# Recognizing a Polar, Glutamine-Rich Strand Surface with a Nanobody

Some protein surfaces offer a binder a greasy pocket to fill. This one, on a TIGR00266 family protein from Gammaproteobacteria, does not. It is mostly strands lined with glutamine and asparagine, edged by loops that expose backbone, with acidic and basic side chains close together. A binder must satisfy polar groups, match charges and still find enough surface to pack against. The binder here is a nanobody, a single antibody domain that reaches its target mainly through three loops, CDR1 to CDR3. All structures and binding outcomes below were computed by models; none was measured in a laboratory.

Target sequence: MAATFTLIGTIEPFLHCNLKQGDRVHCESNAMVMMESNLELKGQMRGGFMQSMLRRFATGESIFQQQIEAVRGEGDCLLAPTLDGDLQVLEIGANQYMLSDGAFVACHDTVEIRANVQSNIGGALFGSTGGFVIMQTQGHGQVVVSGFGSLFEIEVTPDKDVTIDNGHVVCWDSRLNYSASLATGQRQGFLGNIVNSMTSGEGVVLRFSGQGKVVLCSRNRNTYQGWIQSLLGSNSGGRDSGRSLGDFL

Starting nanobody sequence: QVQLVESGGGLVQAGGSLRLSCAASGFTISDGAAHWYRQAPGKEREWVAAIFLYSGRTHYADSVKGRFTISRDNAKNTVYLQMNSLKPEDTAVYYCNVLDNRKEGKYEQYWGQGTQVTVSA

This is the structural model for those sequences.
């Protein structure tokens, strides 16, 4: 019993879901583009991601924000992520994945996704959320992820560790070891460097070791947002052509 | 050391029942998820059931739904699979799998050694 997931299109595809009566698909908020009348959209919780995680820890509820169910017979729907980019279907079972914040699009109802705020992973924890958020798959079925821009898989092997800019990581094999660090300079005050990287757009990186896949995306949503903000003049000035470091921090 | 040990397998006639146990040592299974998988000779490993230890929610493969029940006993640090109305196609080695959601930044997956279940016609 599982909805059928199909990617439609070659560039910026839709996720097509076919549901038999009683089938359910968990999805992120605002993913639904179209659904047939036999389907029903349920569970429209629109709290902040951090609020949803804390509430679920306290209540044991899943972190899923919406669900589509075939209540009146078989039906189809189309889902899509918020950002420009690509989709990938992950098989969950003997392989489990860690997902970056924002990667989740949809999954079968036999999959559970648990989010944890990781305060102890290297020095990557000072940013937009006040903690490093990782989502972990459990159970069995399929999970659909998205990334900004195009997606590319790499294989990490025991022979060679891989370092990847945190903003380009979509998901990785849960068996991989990982750690966070600054992309540059690590002998200067560690906390100061992390804060500067987050405010200047210089990346925090993840180093992976072991055996398993990592999925990358070609665009970094945070640096793109920062670039847009600098063009718009985040201090309401907008036209400071000689801006000092303080104007950007 | 972390260890998962399955037990309770054996030979049973069709229509019979068995209860598998998966005892954990070296960690507490009260947080994370536990799964049962099975592998018949010459076939790929197949998922059977899951219990999400934080919430207690359970899920089953269609082939076993209504016949098998996954459960846990936190005091004994043990996960169970109650298998009823067994069929010859249930014959396989059954493996316990636990995903440990540690507080540190590394998530660990553990497997047991497997226990044989044979269902005779």
């Amino acid at each position: 019993m599982a909805a059928t997931f199909t990617l439609i299109g070659t560039i910026e595809p839709f996720l097509h879901c076919n549901l038999k009566q009683g089938d359910r698909v968990h999805c992120e908020s605002n993913a639904m583009v179209m659904m047939e009348s036999n389907l029903e959209l349920k569970g429209q919780m629109r709290g902040g991601f951090m609020q949803s995680m804390l509430r679920r820890f306290a209540t044991g509820e899943s972190i899923f924000q919406q669900q589509i169910e075939a209540v009146r017979g078989e039906g189809d729907c189309l889902l899509a992520p918020t950002l420009d980019g690509d989709l990938q279907v992950l098989e969950i079972g003997a392989n489990q994945y860690m997902l970056s914040d924002g990667a989740f699009v949809a999954c079968h109802d036999t999959v559970e996704i648990r989010a944890n705020v990781q305060s102890n992973i290297g020095g990557a924890l000072f940013g937009s959320t006040g903690g490093f958020v990782i989502m972990q798959t459990q159970g069995h079925g399929q999970v659909v992820v998205s990334g900004f821009g195009s997606l590319f898989e790499i294989e990490v092997t025991p022979d060679k560790d891989v370092t990847i800019d945190n903003g380009h990581v979509v998901c990785w094999d849960s068996r991989l070891n990982y750690s966070a660090s600054l992309a540059t300079g690590q002998r200067q005050g560690f906390l100061g460097n992390i804060v500067n990287s987050m405010t200047s757009g210089e990346g925090v990186v993840l180093r992976f070791s072991g055996q398993g896949k990592v999925v990358l995306c070609s665009r970094n949503r945070n640096t793109y947002q920062g670039w847009i903000q600098s063009l718009l003049g985040s201090n309401s000035g907008g036209r400071d052509s000689g801006r000092s470091l303080g104007d950007f921090l | 050391q972390v260890q998962l040990v399955e037990s309770g397998g054996g030979l049973v006639q069709a229509g019979g029942s068995l209860r598998l146990s998966c005892a954990a040592s070296g960690f507490t299974i009260s947080d994370g998820a536990a799964h049962w998988y099975r592998q018949a000779p010459g076939k790929e490993r197949e998922w059977v059931a899951a219990i999400f230890l934080y919430s207690g929610r359970t899920h089953y493969a269609d082939s076993v739904k209504g016949r098998f029940t996954i459960s846990r006993d936190n005091a004994k640090n043990t996960v169970y699979l109650q298998m009823n109305s067994l069929k010859p196609e249930d014959t396989a080695v059954y493996y316990c799998n636990v995903l440990d959601n540690r507080k540190e930044g590394k998530y660990e997956q553990y497997w047991g050694q497997g226990t044989q279940v044979t269902v005779s016609a």

Residues are numbered sequentially along each chain, not by an antibody scheme. On the target, Glu112 and Arg114 supply opposite charges on one strand, near Gln118, Gln136 and Gln138. The loops contribute Gly93, Ala94, Gln96, Gly139 and the stretch from Ser174 to Leu176, which leads into Asn177 and Tyr178.

In the starting model, the nanobody's Asp31 and Arg57 formed salt bridges with target Arg114 and Glu112. Its Phe52 packed against Glu112, Gln138 and Gly139, while CDR3 lay along the glutamine-bearing strands. Each design below changed several residues of the parent, the best design so far.

## G32E + F52T + L99F

This design altered all three CDRs and was predicted to be severely damaging, so the parent stayed. In the parent, Phe52 in CDR2 packed on target Glu112, Gln138 and Gly139. Gly32 in CDR1 and Leu99 in CDR3 made only slight contact with the target, both near Gln138. The model found no reliable placement for the variant. A likely contributor is Thr52, which lacks the broad aromatic surface of Phe.

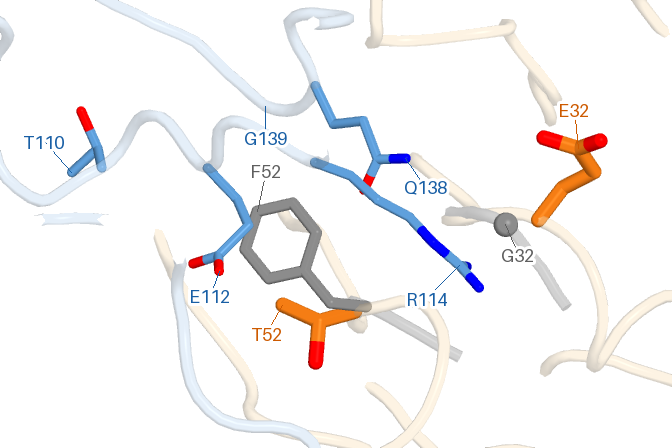
F52T and G32E near target Glu112, Arg114 and Gln138, with old side chains gray, new ones orange and target residues blue; the variant is laid onto the earlier design's pose. Only one of the repeated predictions is pictured each time, with dashes for its possible hydrogen bonds; some don't hold up in repeat predictions, and the text doesn't count them.

## G32R + Y54I + E104A

The second design was also far inferior by the score, and the parent was kept. Tyr54 in CDR2 had packed on target Arg114. Gly32 lay close to Arg114 and Gln138 with little real contact, and Glu104 in CDR3 only brushed Asn120. No dependable pose emerged. Ile54 may have been a poor exchange, since it offers Arg114 neither a charge nor an aromatic ring.

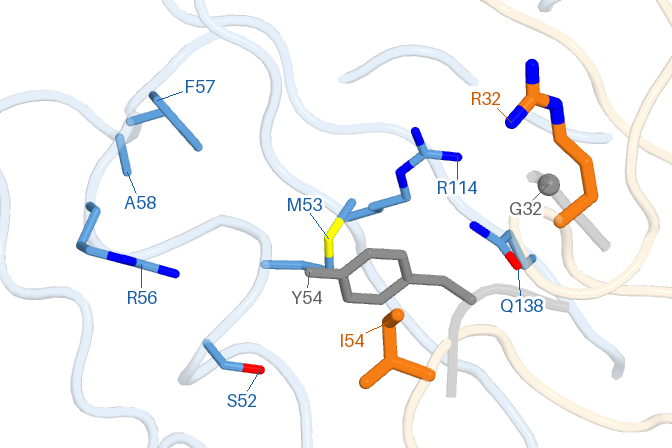
Y54I and G32R, shown with target residues including Arg114 and Gln138.

## F52R + L99E + G105A

This combination was computed to be highly unfavorable and was not carried forward. It replaced the packing residue Phe52, the lightly placed Leu99, and Gly105, whose backbone hydrogen-bonded to target Tyr178. Again the predicted complex was too uncertain to interpret contact by contact. Arg52 probably sacrificed the nonpolar aromatic surface of Phe, but the design does not separate that effect from the two CDR3 changes.

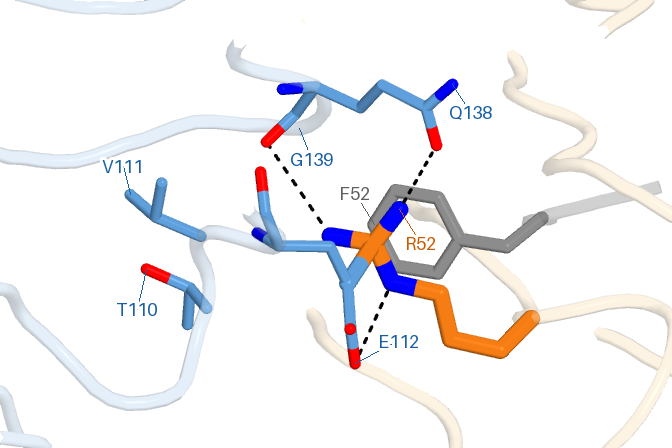
F52R beside target Glu112, Gln138 and Gly139.

## L99E + R102T + K106R + Y107T

Four CDR3 substitutions together gave a far better predicted binder, and all four entered the new parent. Glu99 hydrogen-bonded to target Gln96 and to the backbone of Gly139, and packed on Gln96 and Gln138, where Leu99 had made only slight contact. Arg106 kept Lys106's hydrogen bond and packing with Asn177 and added packing on Leu176. Tyr107 had packed on Met98 and Gln136; Thr107 instead packed on Gln96, hydrogen-bonded to Gln136 and paired backbone to backbone with Ser174. Residue 102 had no steady target contact before or after.

Some contacts were lost, including His35's hydrogen bond to the Gly139 backbone. Overall, the polar side chains plausibly suited this polar surface better, though the four effects cannot be separated. Glu99 had also appeared in the failed F52R design, so its value may depend on its companions.

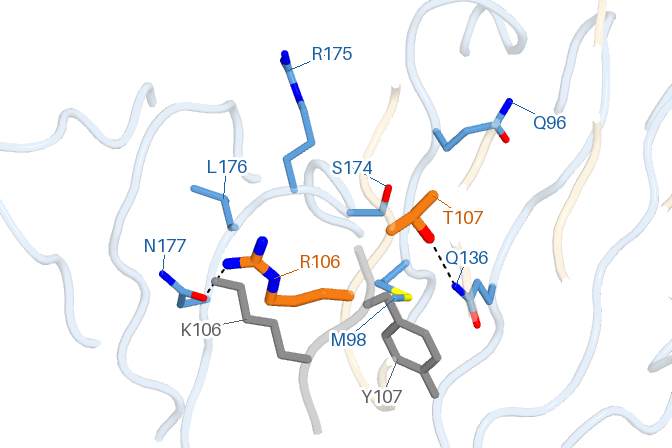
Y107T and K106R near target Gln96, Gln136, Ser174 and Asn177.

## Y54D + E104D + G105A

This design was predicted to be advantageous, a plain improvement, and its three substitutions joined the parent. Where Tyr54 had packed on target Arg114, Asp54 formed a salt bridge with it. The nanobody's Asp31 lost its own salt bridge to the same arginine, so one acidic partner replaced another. Ala105 packed on Gln118 and Tyr178, which Gly105 had only grazed, while residue 104 stayed in slight contact with Gln118. The opposite charges of Asp54 and Arg114 offer a reasonable explanation, but Ala105 may have contributed too.

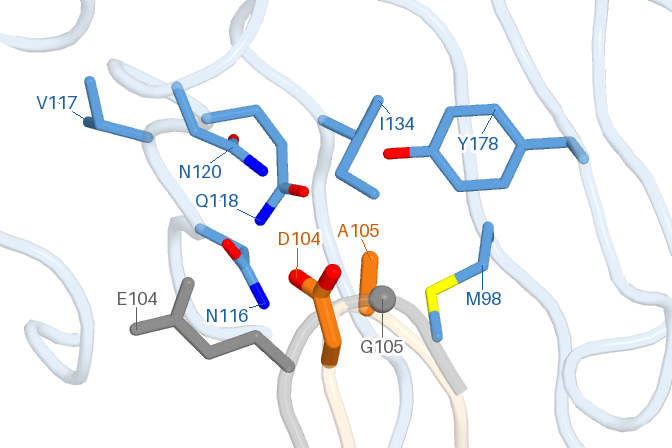
G105A and E104D around target Gln118, Asn120 and Tyr178.

## E99Q + D104E + R106K + T107I

Here predicted affinity was much lower, and the parent remained in place. The contacts were not uniformly poorer. Gln99 still hydrogen-bonded to target Gln96 and the Gly139 backbone, and added the Gly93 backbone, but no longer packed on Gln138. Glu104 gained hydrogen bonds to Ser119. Lys106 kept its hydrogen bond to Asn177 but lost the packing on Leu176. Ile107 packed on Met98, Gln136 and Ser174, yet lost the backbone pairing with Ser174 and the packing on Gln96. The nonpolar Ile side chain, unable to hydrogen-bond, may have suited this polar strip poorly; the contacts alone do not account for so large a drop.

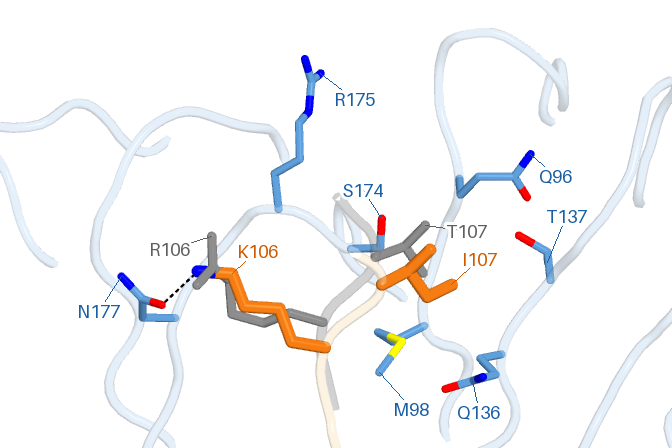
R106K and T107I near target Gln96, Gln136, Ser174 and Asn177.

## I29L + A33V + D100V

These substitutions made a better predicted binder, and all three were carried into the parent. Val33 in CDR1 packed on target Gln138, whereas Ala33 had only slight contact with Gly139. Residues 29 and 100 had no steady target contact in either version. Thr107 gained a hydrogen bond to Ser174, while Phe52 lost some of its packing, keeping Glu112 and Gln138. Val33's larger nonpolar side chain may have helped by covering more surface, but the contacts cannot rule out indirect effects from the other two changes.

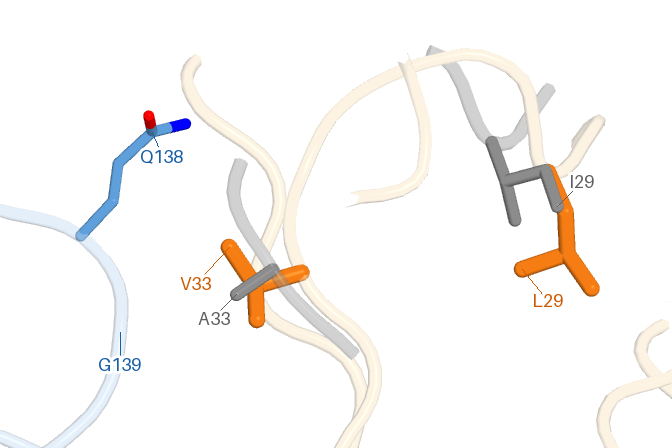
A33V and I29L, with target Gln138 and Gly139.

## H35L + F52H + A105H

One substitution in each CDR made up this design, which was far inferior by the score; the parent was retained. In the parent, His35 packed on target Gly139, Phe52 on Glu112 and Gln138, and Ala105 on Tyr178. The variant had no trustworthy pose to show what replaced those contacts. His52 is still aromatic, but its smaller, more polar ring may not have replaced Phe's nonpolar surface.

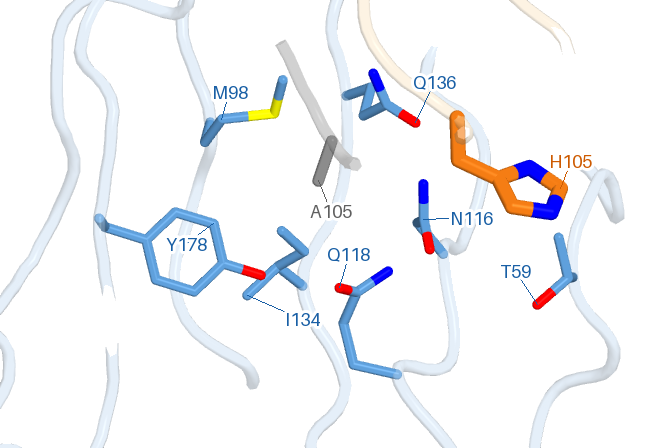
A105H near target Gln118, Ile134 and Tyr178, with the variant laid onto the earlier design's pose.

## D54Y + A105Q + T107N

This design was predicted to be strongly damaging and was set aside, even though it gained contacts. Gln105 hydrogen-bonded to target Asn116, Gln118 and Tyr178, where Ala105 had simply packed on Tyr178. Asn107 kept the packing on Gln96 and the backbone pairing with Ser174, but lost the side-chain hydrogen bond to Ser174. Tyr54 only grazed Arg114, although Asp31 regained a salt bridge there. Losing the charge at position 54 may have mattered, but the contact pattern does not explain the size of the decline.

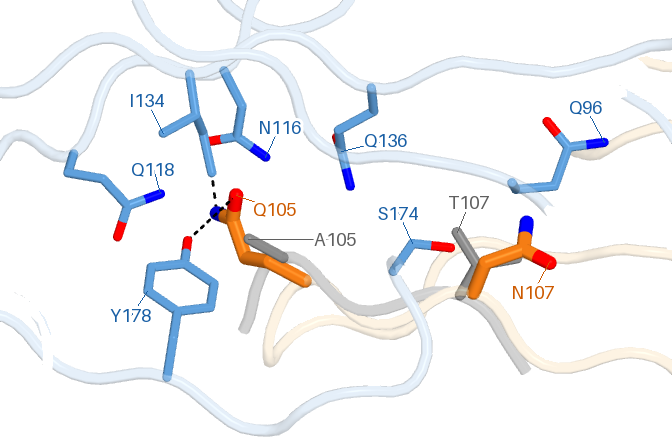
A105Q and T107N near target Gln96, Asn116, Gln118 and Ser174.

## G32W + D54G + A105F + R106H

The score placed this four-residue design far below the parent, which did not change. Trp32 and Gly54 made no steady target contact, so the salt bridge from Asp54 to target Arg114 was gone. Phe105 packed on Asn116 instead of Tyr178. His106 packed on Arg175 and hydrogen-bonded to the Leu176 backbone, but lost Arg106's contacts with Asn177. New hydrogen bonds from Asn101 and Thr107 to Gln136 did not offset the decline. Glycine's lack of a side chain left Arg114 without its acidic partner, one probable part of the loss.

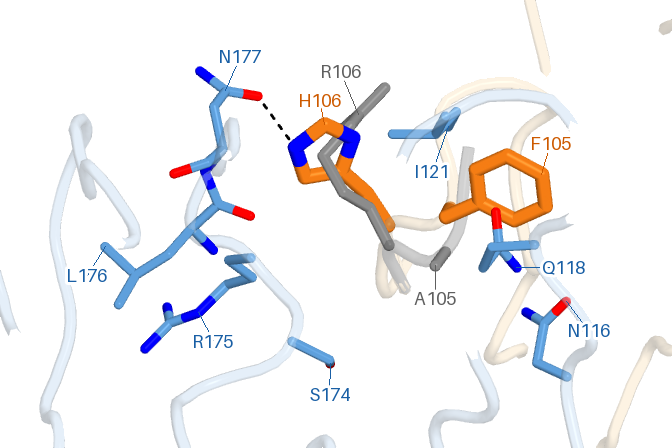
R106H and A105F near target Asn116, Arg175, Leu176 and Asn177.

## E99G + T102D + A105V + R106F

This CDR3 design was computed to be very unfavorable, leaving the parent as it was. Glu99 had bridged target Gln96, Gln138 and the Gly139 backbone; Ala105 had packed on Tyr178; and Arg106 had engaged Leu176 and Asn177. Thr102 had no steady contact to lose. No confident arrangement was predicted for the variant. Gly99 removed an entire polar side chain, a likely cost, but the other substitutions may have shared in the effect.

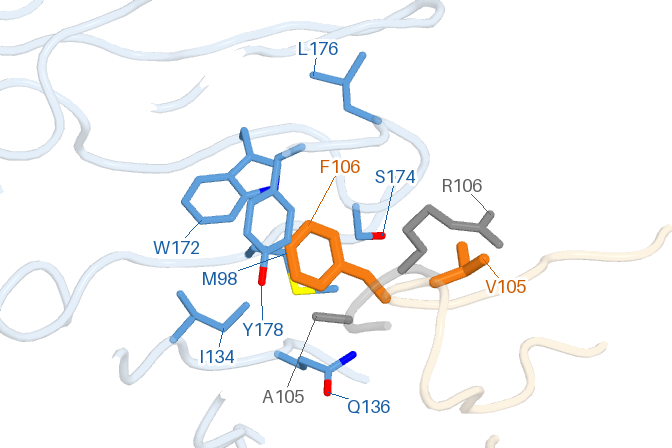
R106F and A105V near target Ile134, Leu176 and Tyr178, with the variant laid onto the earlier design's pose.

## F52M + R57H + T107N

Predicted affinity was far lower for this set, and none of it was adopted. Phe52 had packed on target Glu112 and Gln138, Arg57 had formed a salt bridge with Glu112, and Thr107 had contacted Gln96 and Ser174. The variant's pose was too uncertain to trace their replacements. Histidine is usually less positively charged than arginine, so His57 was probably a weaker partner for Glu112.

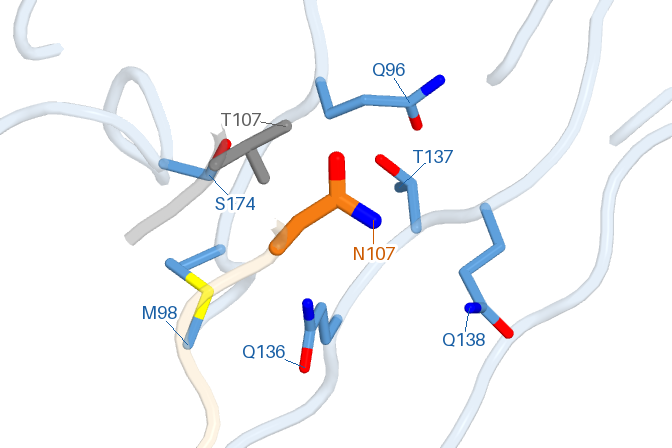
T107N near target Gln96, Gln136 and Ser174.

## V33Y + R57K + R106F

This was another far poorer predicted binder, and the parent stood. Val33 had packed on target Gln138, Arg57 had paired with Glu112, and Arg106 had packed on Leu176 and Asn177 while hydrogen-bonding to Asn177. The model could not settle on a credible complex. Phe106 cannot hydrogen-bond through its side chain as Arg106 did, which may have contributed.

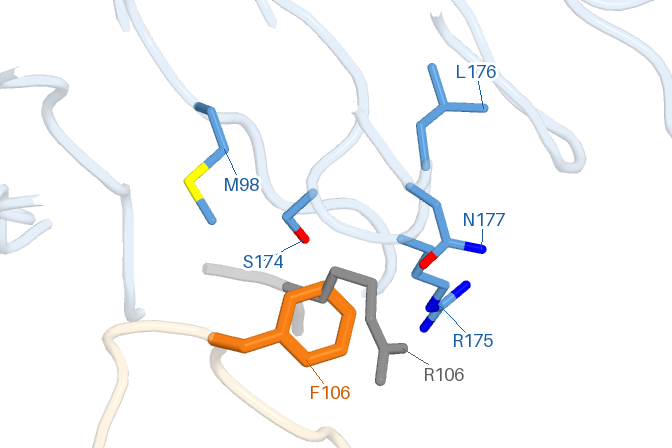
R106F near target Arg175, Leu176 and Asn177.

## G32D + R57K + T107V

This design was predicted to be damaging, by a clear but less drastic margin, and the parent was kept. Lys57 lost the salt bridge with target Glu112 and only skimmed Asp109. Asp32 made no steady contact. Val107 kept its backbone pairing with Ser174 and packed on Gln136 and Ser174, but lost both the packing on Gln96 and the side-chain hydrogen bond to Ser174. The unpaired charge of Glu112 is a plausible part of the cost, alongside the change at Thr107.

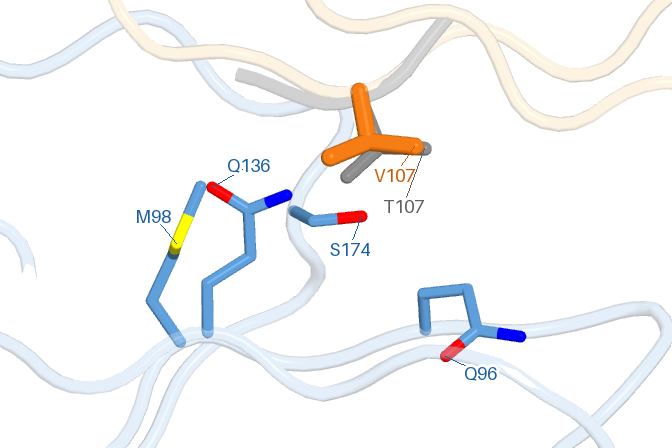
T107V near target Gln96, Gln136 and Ser174.

## The best design

The best design overall was the parent completed by I29L + A33V + D100V, which also carried Y54D, L99E, R102T, E104D, G105A, K106R and Y107T. It was a far better predicted binder than the starting nanobody, and its interface was modelled with confidence.

Final nanobody sequence: QVQLVESGGGLVQAGGSLRLSCAASGFTLSDGVAHWYRQAPGKEREWVAAIFLDSGRTHYADSVKGRFTISRDNAKNTVYLQMNSLKPEDTAVYYCNVEVNTKDARTEQYWGQGTQVTVSA

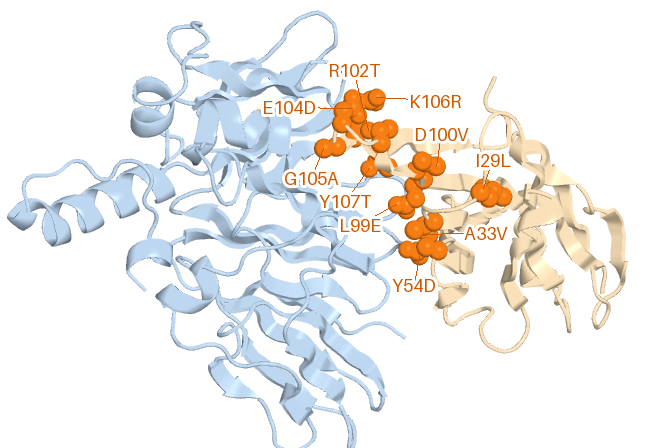
The whole final complex, with the target pale blue, the binder pale orange, and the side chains that differ from the start shown as orange spheres.

## What this target wants from a binder

The predictions favor a binder that matches charge at two points and is polar along CDR3. Asp54 facing target Arg114 and Arg57 facing Glu112 carry the charge pairing. Replacing Asp54 with Tyr or Gly, or Arg57 with His or Lys, always accompanied a decline.

Between these charges, position 52 appears to need Phe: Thr, Arg, His and Met all appeared in failed designs. Val33 adds modest nonpolar packing on Gln138, while Tyr33 occurred only in a failure. Gly32 is best left alone, since acidic, basic and aromatic replacements all coincided with losses.

In CDR3, the predictions favor Glu99 for Gln96, Gln138 and the Gly139 backbone, Arg106 for Leu176 and Asn177, and Thr107 for Gln96 and Ser174. Small Ala105 suits the site by Tyr178 better than the larger residues tried, even when one of them gained hydrogen bonds. Nonpolar replacements at 106 and 107 are best avoided.

These lessons keep a common doubt: every design changed several residues at once, so no single substitution was proved responsible. More contacts did not always mean a better prediction, either. A new side chain should be judged by what it adds and by what the rest of the interface gives up.